Q: The target is the GIY-YIG domain-containing protein from Bradyrhizobium: MRGEPKAVKAKFGQLIRSPMVQFPNAGERLDVPRLQGVYIIYDPKGRVAHVGRTVRGKRGLHQRLSNHMQGKSSFVAKALDGKGSVLRGRYKYRFIEIKGNRLRAFLEAFAIGQLCPDHIGDGALLSE
The starting nanobody, numbered straight along its chain: EVQLVESGGGLVQAGGSLRLSCVASGIKISLNLIAWYRQPPGNERDWVATIHRKQLTYADSVKGRFTVSRDNAKNTLYLQMNSLEPEDTATYYCWDNKNKIWGQGTLVTVSS

Here is the predicted structure of the unmutated complex.
């Protein structure tokens, strides 16, 4: 456990420098790894809207980001009035693959604190 | 084997233009998420732009001045850089996100 704060900070640096990717347009497929990880969602103005991690889904990041586009998440319910299609062609994301459950949880928490996303989970403030 | 080779760097005066190329082999550039990065002297590599399928994304610092394009027949990605500023001085790299491969880089120096 002694190296964990350093490892979390290093992974955060990798996350915020990872490629920025736009959500696919209507009719296009989401093309992200089916591996476990942590992600950031940005609104069209570049503000951090949401930070999340994968937990148990077999299809990892692909499943989690697909759920957002399908309206199957707290973020979309609260921030986008349930309209996951609003993400397409307008919102952007970054992600990093993280195999370990513990590191993903710590990285998500660290990123939430550092980036102060508009949506912070369990009934957080709505953003427009 | 996957390789990315950047070229087109050089010395240019502020306000000038330069076009960089990234030639790929071992992948089809149209299928992968490919990004341009730059590393200013003494600093970390910073993301500049992404092309993924038909979607283009740019860092705020270069939006409106830099344009990414792709020639699928030549398996080549381009970065057109206009209105260059001294702060754009860096080694420019392309990155294949799937294979985690960097090119060797091409140096761009923008003089005042």
């Amino acid at each position: 456990m002694r190296g964990e704060p350093k490892a979390v900070k290093a992974k955060f640096g990798q996350l915020i420098r990872s490629p920025m990717v736009q959500f696919p347009n209507a009719g296009e497929r989401l093309d992200v790894p089916r591996l476990q990880g942590v992600y950031i969602i940005y609104d069209p103005k570049g503000r951090v809207a949401h930070v999340g991690r994968t937990v148990r889904g077999k299809r990892g990041l692909h499943q989690r980001l697909s759920n957002h586009m399908q309206g199957k998440s707290s973020f979309v319910a609260k921030a986008l009035d349930g309209k996951g299609s609003v993400l397409r062609g307008r919102y952007k994301y970054r992600f990093i693959e993280i195999k370990g459950n513990r590191l993903r949880a710590f990285l998500e928490a660290f990123a939430i604190g550092q980036l102060c996303p508009d949506h912070i989970g369990d009934g957080a403030l709505l953003s427009e | 084997e996957v390789q990315l080779v950047e070229s087109g760097g050089g010395l240019v005066q502020a306000g000038g233009s330069l076009r960089l190329s990234c030639v790929a082999s071992g992948i089809k550039i149209s299928l992968n998420l490919i990004a341009w990065y730059r590393q200013p002297p003494g600093n970390e590599r910073d993301w500049v732009a992404t092309i993924h399928r038909k979607q283009l994304t740019y860092a705020d610092s270069v939006k409106g001045r830099f344009t990414v394009s792709r020639d699928n027949a030549k398996n080549t990605l381009y970065l057109q850089m206009n209105s260059l500023e001294p702060e754009d001085t860096a080694t420019y790299y392309c990155w294949d996100n799937k294979n985690k491969i960097w090119g060797q880089g091409t140096l761009v120096t923008v003089s005042s």
Structures and binding verdicts alike are computed here, the verdicts from how good each modelled interface looks, and none is measured. Take the mutant with L31W, L33V and H52Y, two replacements in CDR1 and one in CDR2. Which word fits its binding: stronger or weaker?

A: Weaker, by prediction. In the parent sequence, binder Leu33 rests against target Pro19 and Val21; Val33 keeps only Val21, perhaps because it is smaller. Tyr52 swaps His52's hydrogen bond with target Asp31 for one to the backbone of Arg29, though it still touches Asp31. Binder Arg53 loses its salt bridge with Asp31, while residue 31 merely grazes that aspartate before and after. The three changes come together, so none can be singled out. The parent sequence stays.

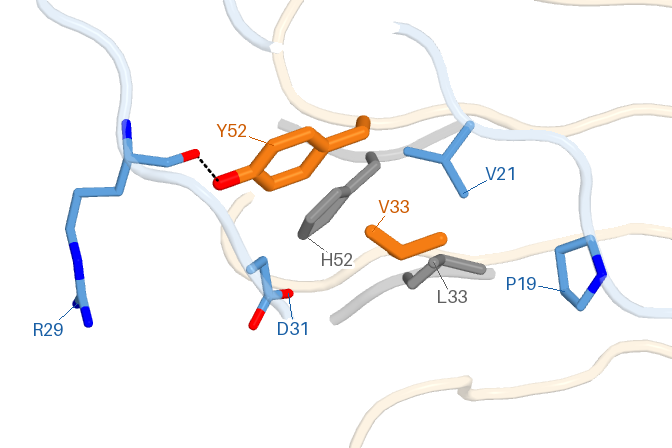
Close-up of H52Y and L33V, with the old side chains in gray, the new ones in orange and target residues Pro19, Val21, Arg29 and Asp31 in blue. Here and below, any dashes link polar atoms that lie close in one sampled model; the text follows the consensus of the predictions, so the two can differ.

Q: Thinking about L33T, T50S and W95F for the binder, one in each CDR. Worth it?

A: Probably not; binding is predicted to fall a long way. The parent's Leu33 covers target Pro19 and Val21, Thr50 hydrogen-bonds to the backbone of Met20, and Trp95 lightly meets Pro19. The mutant has no reliable modelled pose, so its own contacts can't be read. One likely factor is that threonine at 33 is more polar than leucine and suits a greasy patch less well. The trial doesn't separate the three, and the parent sequence is kept.

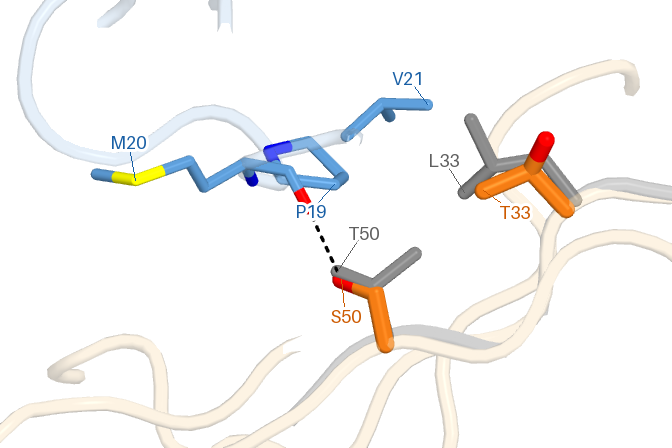
Close-up of L33T and T50S, with target residues Pro19, Met20 and Val21.

Q: Are A35L, H52Y and R53Y likely to make the binder stickier toward the target?

A: No, likely much less sticky. In the parent sequence, CDR1's Ala35 sits against target Pro19, while His52 and Arg53 in CDR2 both engage Asp31, through a hydrogen bond and a salt bridge. Tyrosine at 53 has no positive charge to pair with that aspartate, which may contribute. The model finds no trustworthy placement for the mutant, so the share of each replacement is unknown. The parent sequence is unchanged.

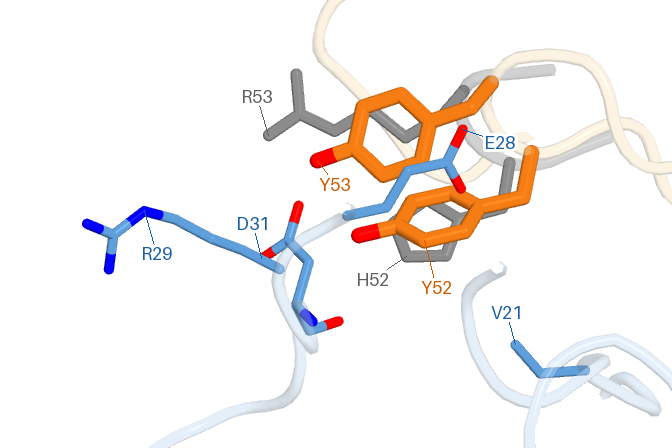
Close-up of H52Y and R53Y, laid onto the earlier design's pose, with target residues Val21, Glu28, Arg29 and Asp31.

Q: Now L33F, T50Y and T57S, one in CDR1 and two in CDR2. Stronger or weaker?

A: Weaker, and by a large predicted margin. Both parent threonines hydrogen-bond to the backbone of target Met20, and Thr57 also touches Met20 and Lys92. Leu33 covers Pro19 and Val21. Phenylalanine is hydrophobic too, so loss of greasiness at 33 can't be the explanation; the added bulk at 33 and 50 may be hard to fit. With no dependable pose for the mutant, that stays a guess. The parent sequence carries on.

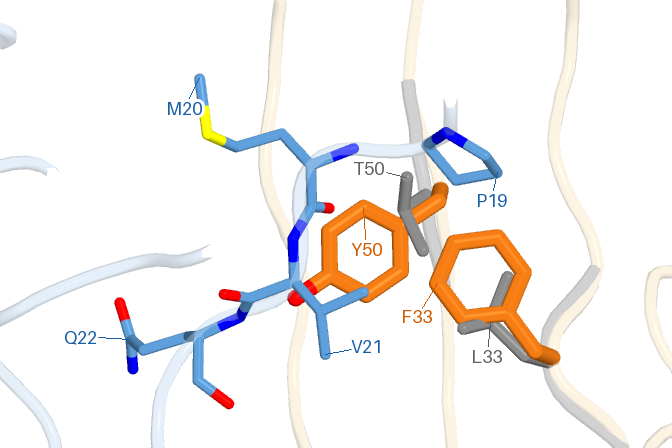
Close-up of T50Y and L33F, laid onto the earlier design's pose, with target residues Pro19, Met20, Val21 and Gln22.

Q: Thinking about L33A, H52Y and T57S. Worth it?

A: Probably not; a large drop in binding is predicted. Alanine at 33 offers far less hydrophobic surface to target Pro19 and Val21 than the parent's leucine, a plausible part of the problem. His52's bond with Asp31 and Thr57's with the Met20 backbone are also put at risk, but the mutant's pose is too uncertain to show what survives. The blame can't be divided, and the parent sequence stays.

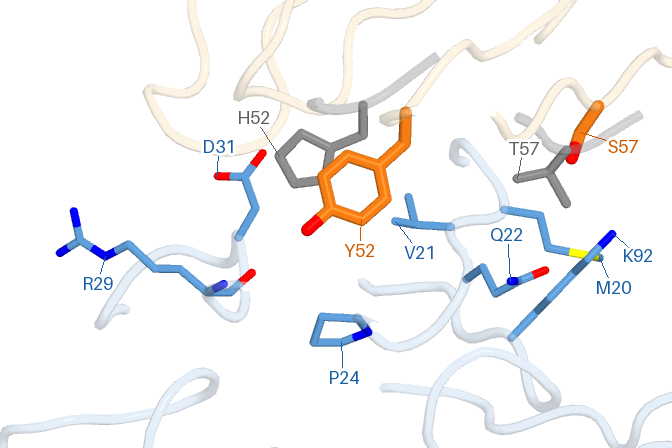
Close-up of H52Y and T57S, with target residues Met20, Val21, Gln22, Pro24, Arg29, Asp31 and Lys92.

Q: Is I34M, a single replacement in CDR1, likely to make the binder stickier?

A: No, likely unchanged. Neither Ile34 nor Met34 makes a steady contact with the target, which fits the flat prediction. Small shifts appear elsewhere: His52 bonds to Asp31's backbone rather than its side chain, Thr57 moves its hydrogen bond from the backbone of Met20 to that of Gln22, and binder Lys63 comes near target Lys92, a pairing of like charges. The replacement isn't carried forward.

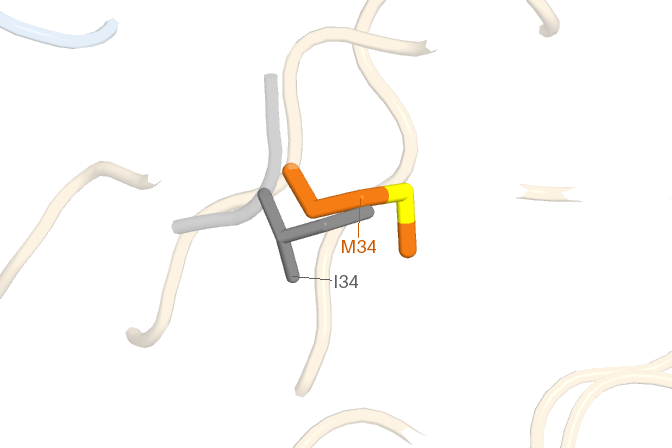
Close-up of I34M, where no target residue is close enough to be drawn.

Q: L33E on its own, then. Stronger or weaker?

A: Weaker, by a wide predicted margin, and here a single replacement is responsible. Leu33 lies against target Pro19 and Val21, both hydrophobic. Glutamate brings a negative charge to that spot, and the likely cost is burying the charge with nothing there to balance it. The model no longer gives a convincing pose. The parent sequence keeps its leucine.

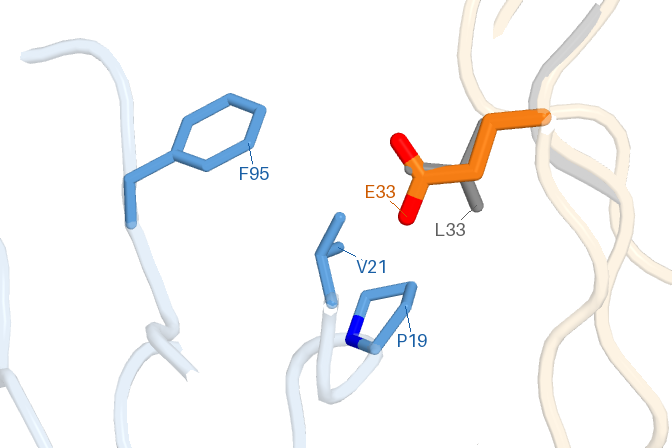
Close-up of L33E, laid onto the earlier design's pose, with target residues Pro19, Val21 and Phe95.

Q: Thinking about L33G, R53G and N97Y, one in each CDR. Worth it?

A: Probably not; predicted binding falls sharply. Glycine has no side chain to replace Leu33's cover over target Pro19 and Val21, or Arg53's salt bridge with Asp31. Those losses probably matter, though they can't be weighed against each other. Asn97 only brushes Pro19 and Phe95 in the parent sequence, and without a firm pose nothing can be said of Tyr97. The parent sequence remains.

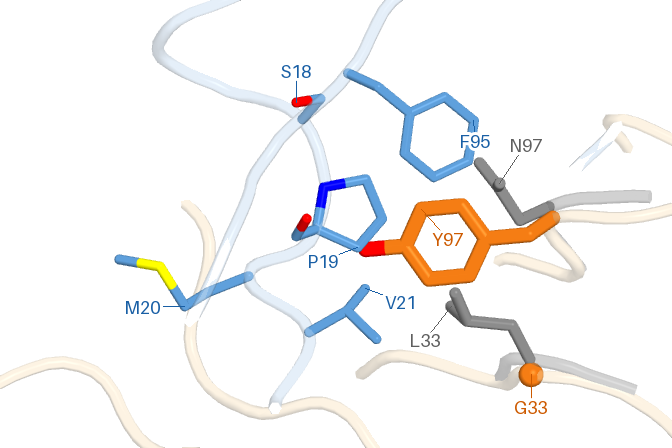
Close-up of N97Y and L33G, laid onto the earlier design's pose, with target residues Ser18, Pro19, Met20, Val21 and Phe95.

Q: Are L33E, A35K and T50V likely to make the binder stickier?

A: No, likely far less sticky. L33E alone is already predicted to be very damaging, so the result is no surprise. A35K puts a second charge near target Pro19, where the parent has a small alanine, and valine at 50 lacks the hydroxyl that lets Thr50 hydrogen-bond to Met20's backbone. What those two add can't be told, as the mutant has no settled pose. The parent sequence is retained.

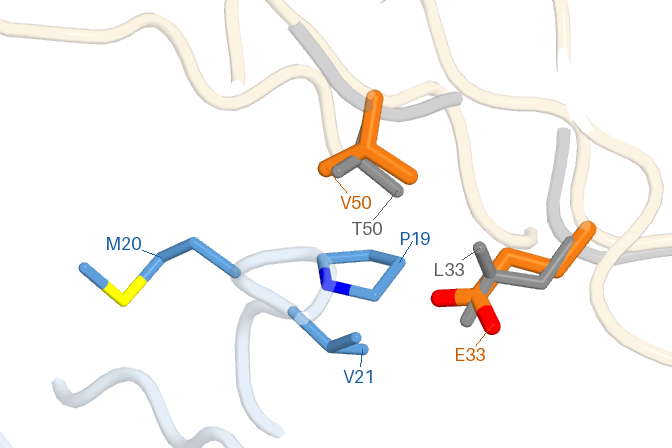
Close-up of L33E and T50V, laid onto the earlier design's pose, with target residues Pro19, Met20 and Val21.

Q: What about L33S in CDR1 with N97M and K100L in CDR3? Stronger or weaker?

A: Much weaker, the prediction says. Serine is small and polar where Leu33 meets target Pro19 and Val21, a likely handicap. The parent's Asn97 and Lys100 make only slight contact, with Pro19 and Phe95 and with Glu97 respectively, and K100L removes a positive charge near that glutamate. The pose is unreliable, so the three effects stay tangled. The parent sequence holds.

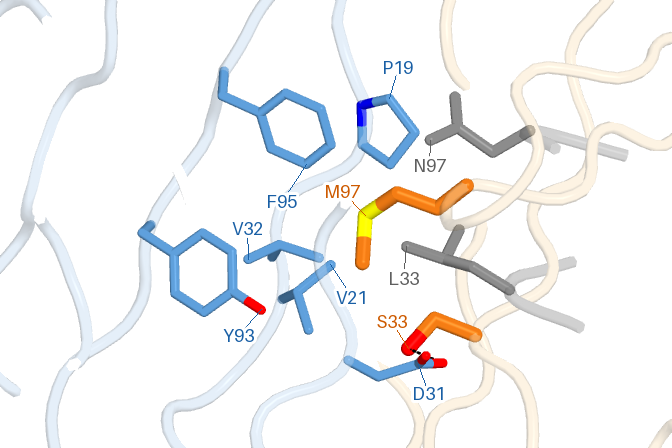
Close-up of N97M and L33S, with target residues Pro19, Val21, Asp31, Val32, Tyr93 and Phe95.

Q: Thinking about L33Q, T50A and N97H. Worth it?

A: Probably not; a large loss of binding is predicted. Glutamine is long enough but polar where the parent's leucine meets Pro19 and Val21, and alanine at 50 can't make Thr50's side-chain hydrogen bond to the Met20 backbone. Either could hurt. The mutant can't be placed with confidence, so the part played by His97 is also open. The parent sequence stays.

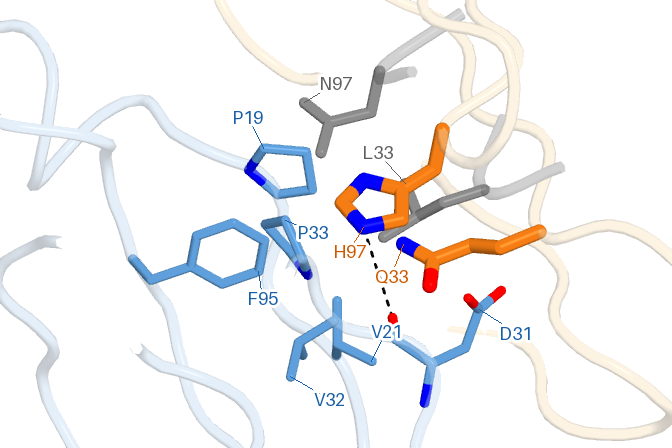
Close-up of L33Q and N97H, with target residues Pro19, Val21, Asp31, Val32, Pro33 and Phe95.

Q: Is T50I, alone in CDR2, likely to make the binder stickier?

A: No, likely far less sticky, and this time position 50 is isolated. Thr50 hydrogen-bonds to the backbone of target Met20. Isoleucine has a similar branched shape but no hydroxyl, so that bond can't form, which probably explains much of the loss. No credible pose comes out of the model. Threonine stays in the parent sequence.

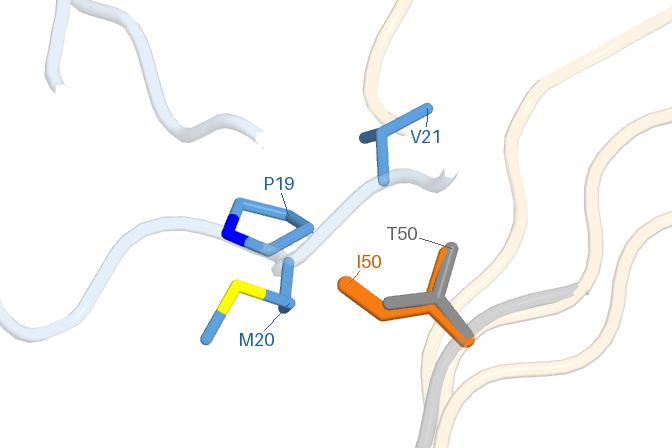
Close-up of T50I, laid onto the earlier design's pose, with target residues Pro19, Met20 and Val21.

Q: L33I alone, in CDR1. Stronger or weaker?

A: Stronger, by prediction. Ile33 keeps Leu33's contacts with target Pro19 and Val21 and adds Phe95. Nearby, Thr50 now also touches Pro19, and Gln55 gains a hydrogen bond to Asn25. The side chain is still uncharged and hydrophobic; its different branching may simply suit this patch better. L33I is carried forward, so the parent sequence now has Ile33.

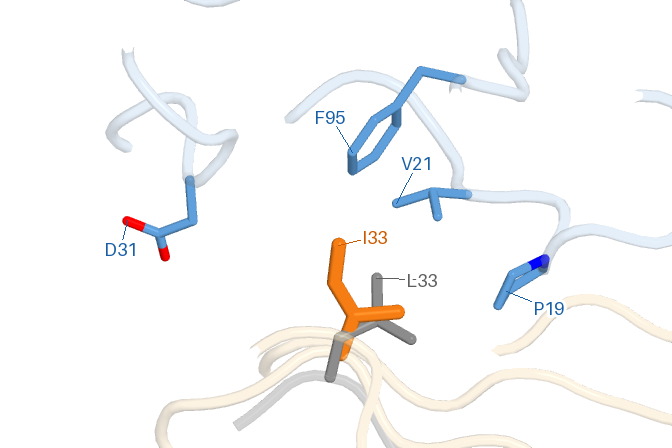
Close-up of L33I, with target residues Pro19, Val21, Asp31 and Phe95.

Q: On that new parent, thinking about N32H, Q55N and N97Q, one in each CDR. Worth it?

A: Probably, yes. A gain in binding is predicted. Asn55 gives up Gln55's hydrogen bond to target Asn25 but still touches Gln22. Gln97 moves from Pro19 to Phe95, while Ile33 lets go of Phe95. Arg53 gains contact with Glu28 and a hydrogen bond to Arg29's backbone; residue 32 has no steady contact either way. The stronger hold by Arg53 may be what helps, but the three replacements aren't separated. All three join the parent sequence.

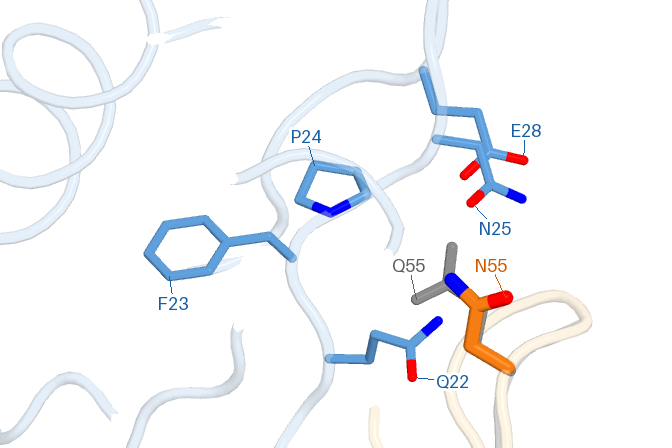
Close-up of Q55N, with target residues Gln22, Phe23, Pro24, Asn25 and Glu28.

Q: Is N55S, in CDR2, likely to make the binder stickier?

A: No, likely unchanged. Ser55 still touches target Gln22 and adds a hydrogen bond to it. Meanwhile Gln97 picks up Pro19 and Trp95 loses it, so the gains and losses may roughly cancel. The parent sequence keeps Asn55.

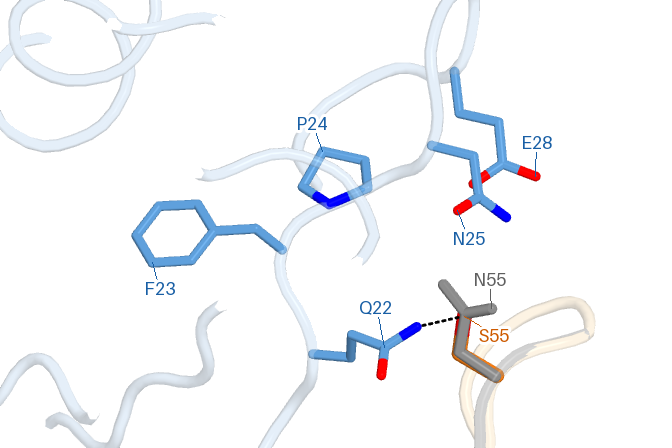
Close-up of N55S, with target residues Gln22, Phe23, Pro24, Asn25 and Glu28.

Q: And I33K, A35P and R53K together: stronger or weaker?

A: Far weaker, according to the prediction. Lysine at 33 sets a positive charge against target Val21, where the parent has isoleucine, and that is a likely source of trouble. R53K keeps the charge but gives up the arginine that reaches Glu28, Asp31 and the backbone of Arg29. Ala35 had been resting on Pro19. The mutant's pose is unresolved, so no single replacement takes the blame, and the parent sequence stands.

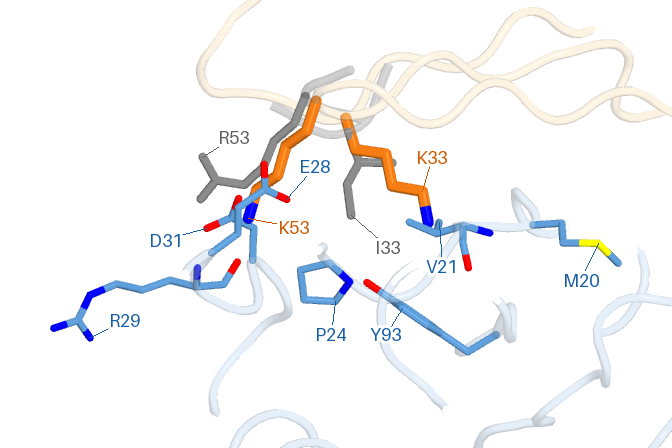
Close-up of R53K and I33K, laid onto the earlier design's pose, with target residues Met20, Val21, Pro24, Glu28, Arg29, Asp31 and Tyr93.

Q: Which design comes out best overall?

A: The one carrying L33I, N32H, Q55N and N97Q, predicted to bind far better than the start: EVQLVESGGGLVQAGGSLRLSCVASGIKISLHIIAWYRQPPGNERDWVATIHRKNLTYADSVKGRFTVSRDNAKNTLYLQMNSLEPEDTATYYCWDQKNKIWGQGTLVTVSS

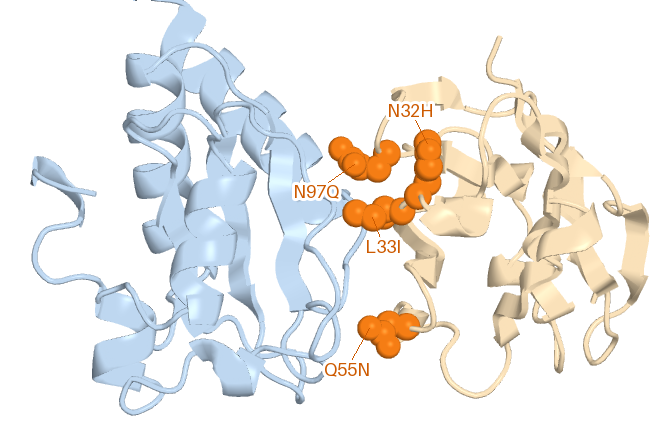
The whole final complex, with the target in pale blue, the binder in pale orange and the side chains that differ from the start as orange spheres.

Q: So what does this target want from a binder?

A: The predictions favor an uncharged, hydrophobic side chain at 33, facing Val21 and Pro19, with isoleucine ahead of leucine. Glutamate there is harmful by itself; the small, polar, lysine and phenylalanine versions all fail too, but only in company. Position 50 wants threonine, whose hydrogen bond to Met20's backbone isoleucine can't replace; serine, alanine, valine and tyrosine are tried only in mixed mutants.

Arg53 looks worth keeping for acidic Asp31 and Glu28, and every mutant that replaces it does badly, always alongside other changes. The same caution covers small Ala35 against Pro19, and His52 and Thr57. Position 55 tolerates asparagine or serine beside Gln22. At 97, glutamine appears in the best design, but its own contribution is unproven. Glu44 and Asp46 form salt bridges with target Arg17, and Lys100 with target Glu97 in the final model; the charges match well, though the two acids are never varied. Above all, avoid putting a charge into the patch around Pro19 and Val21.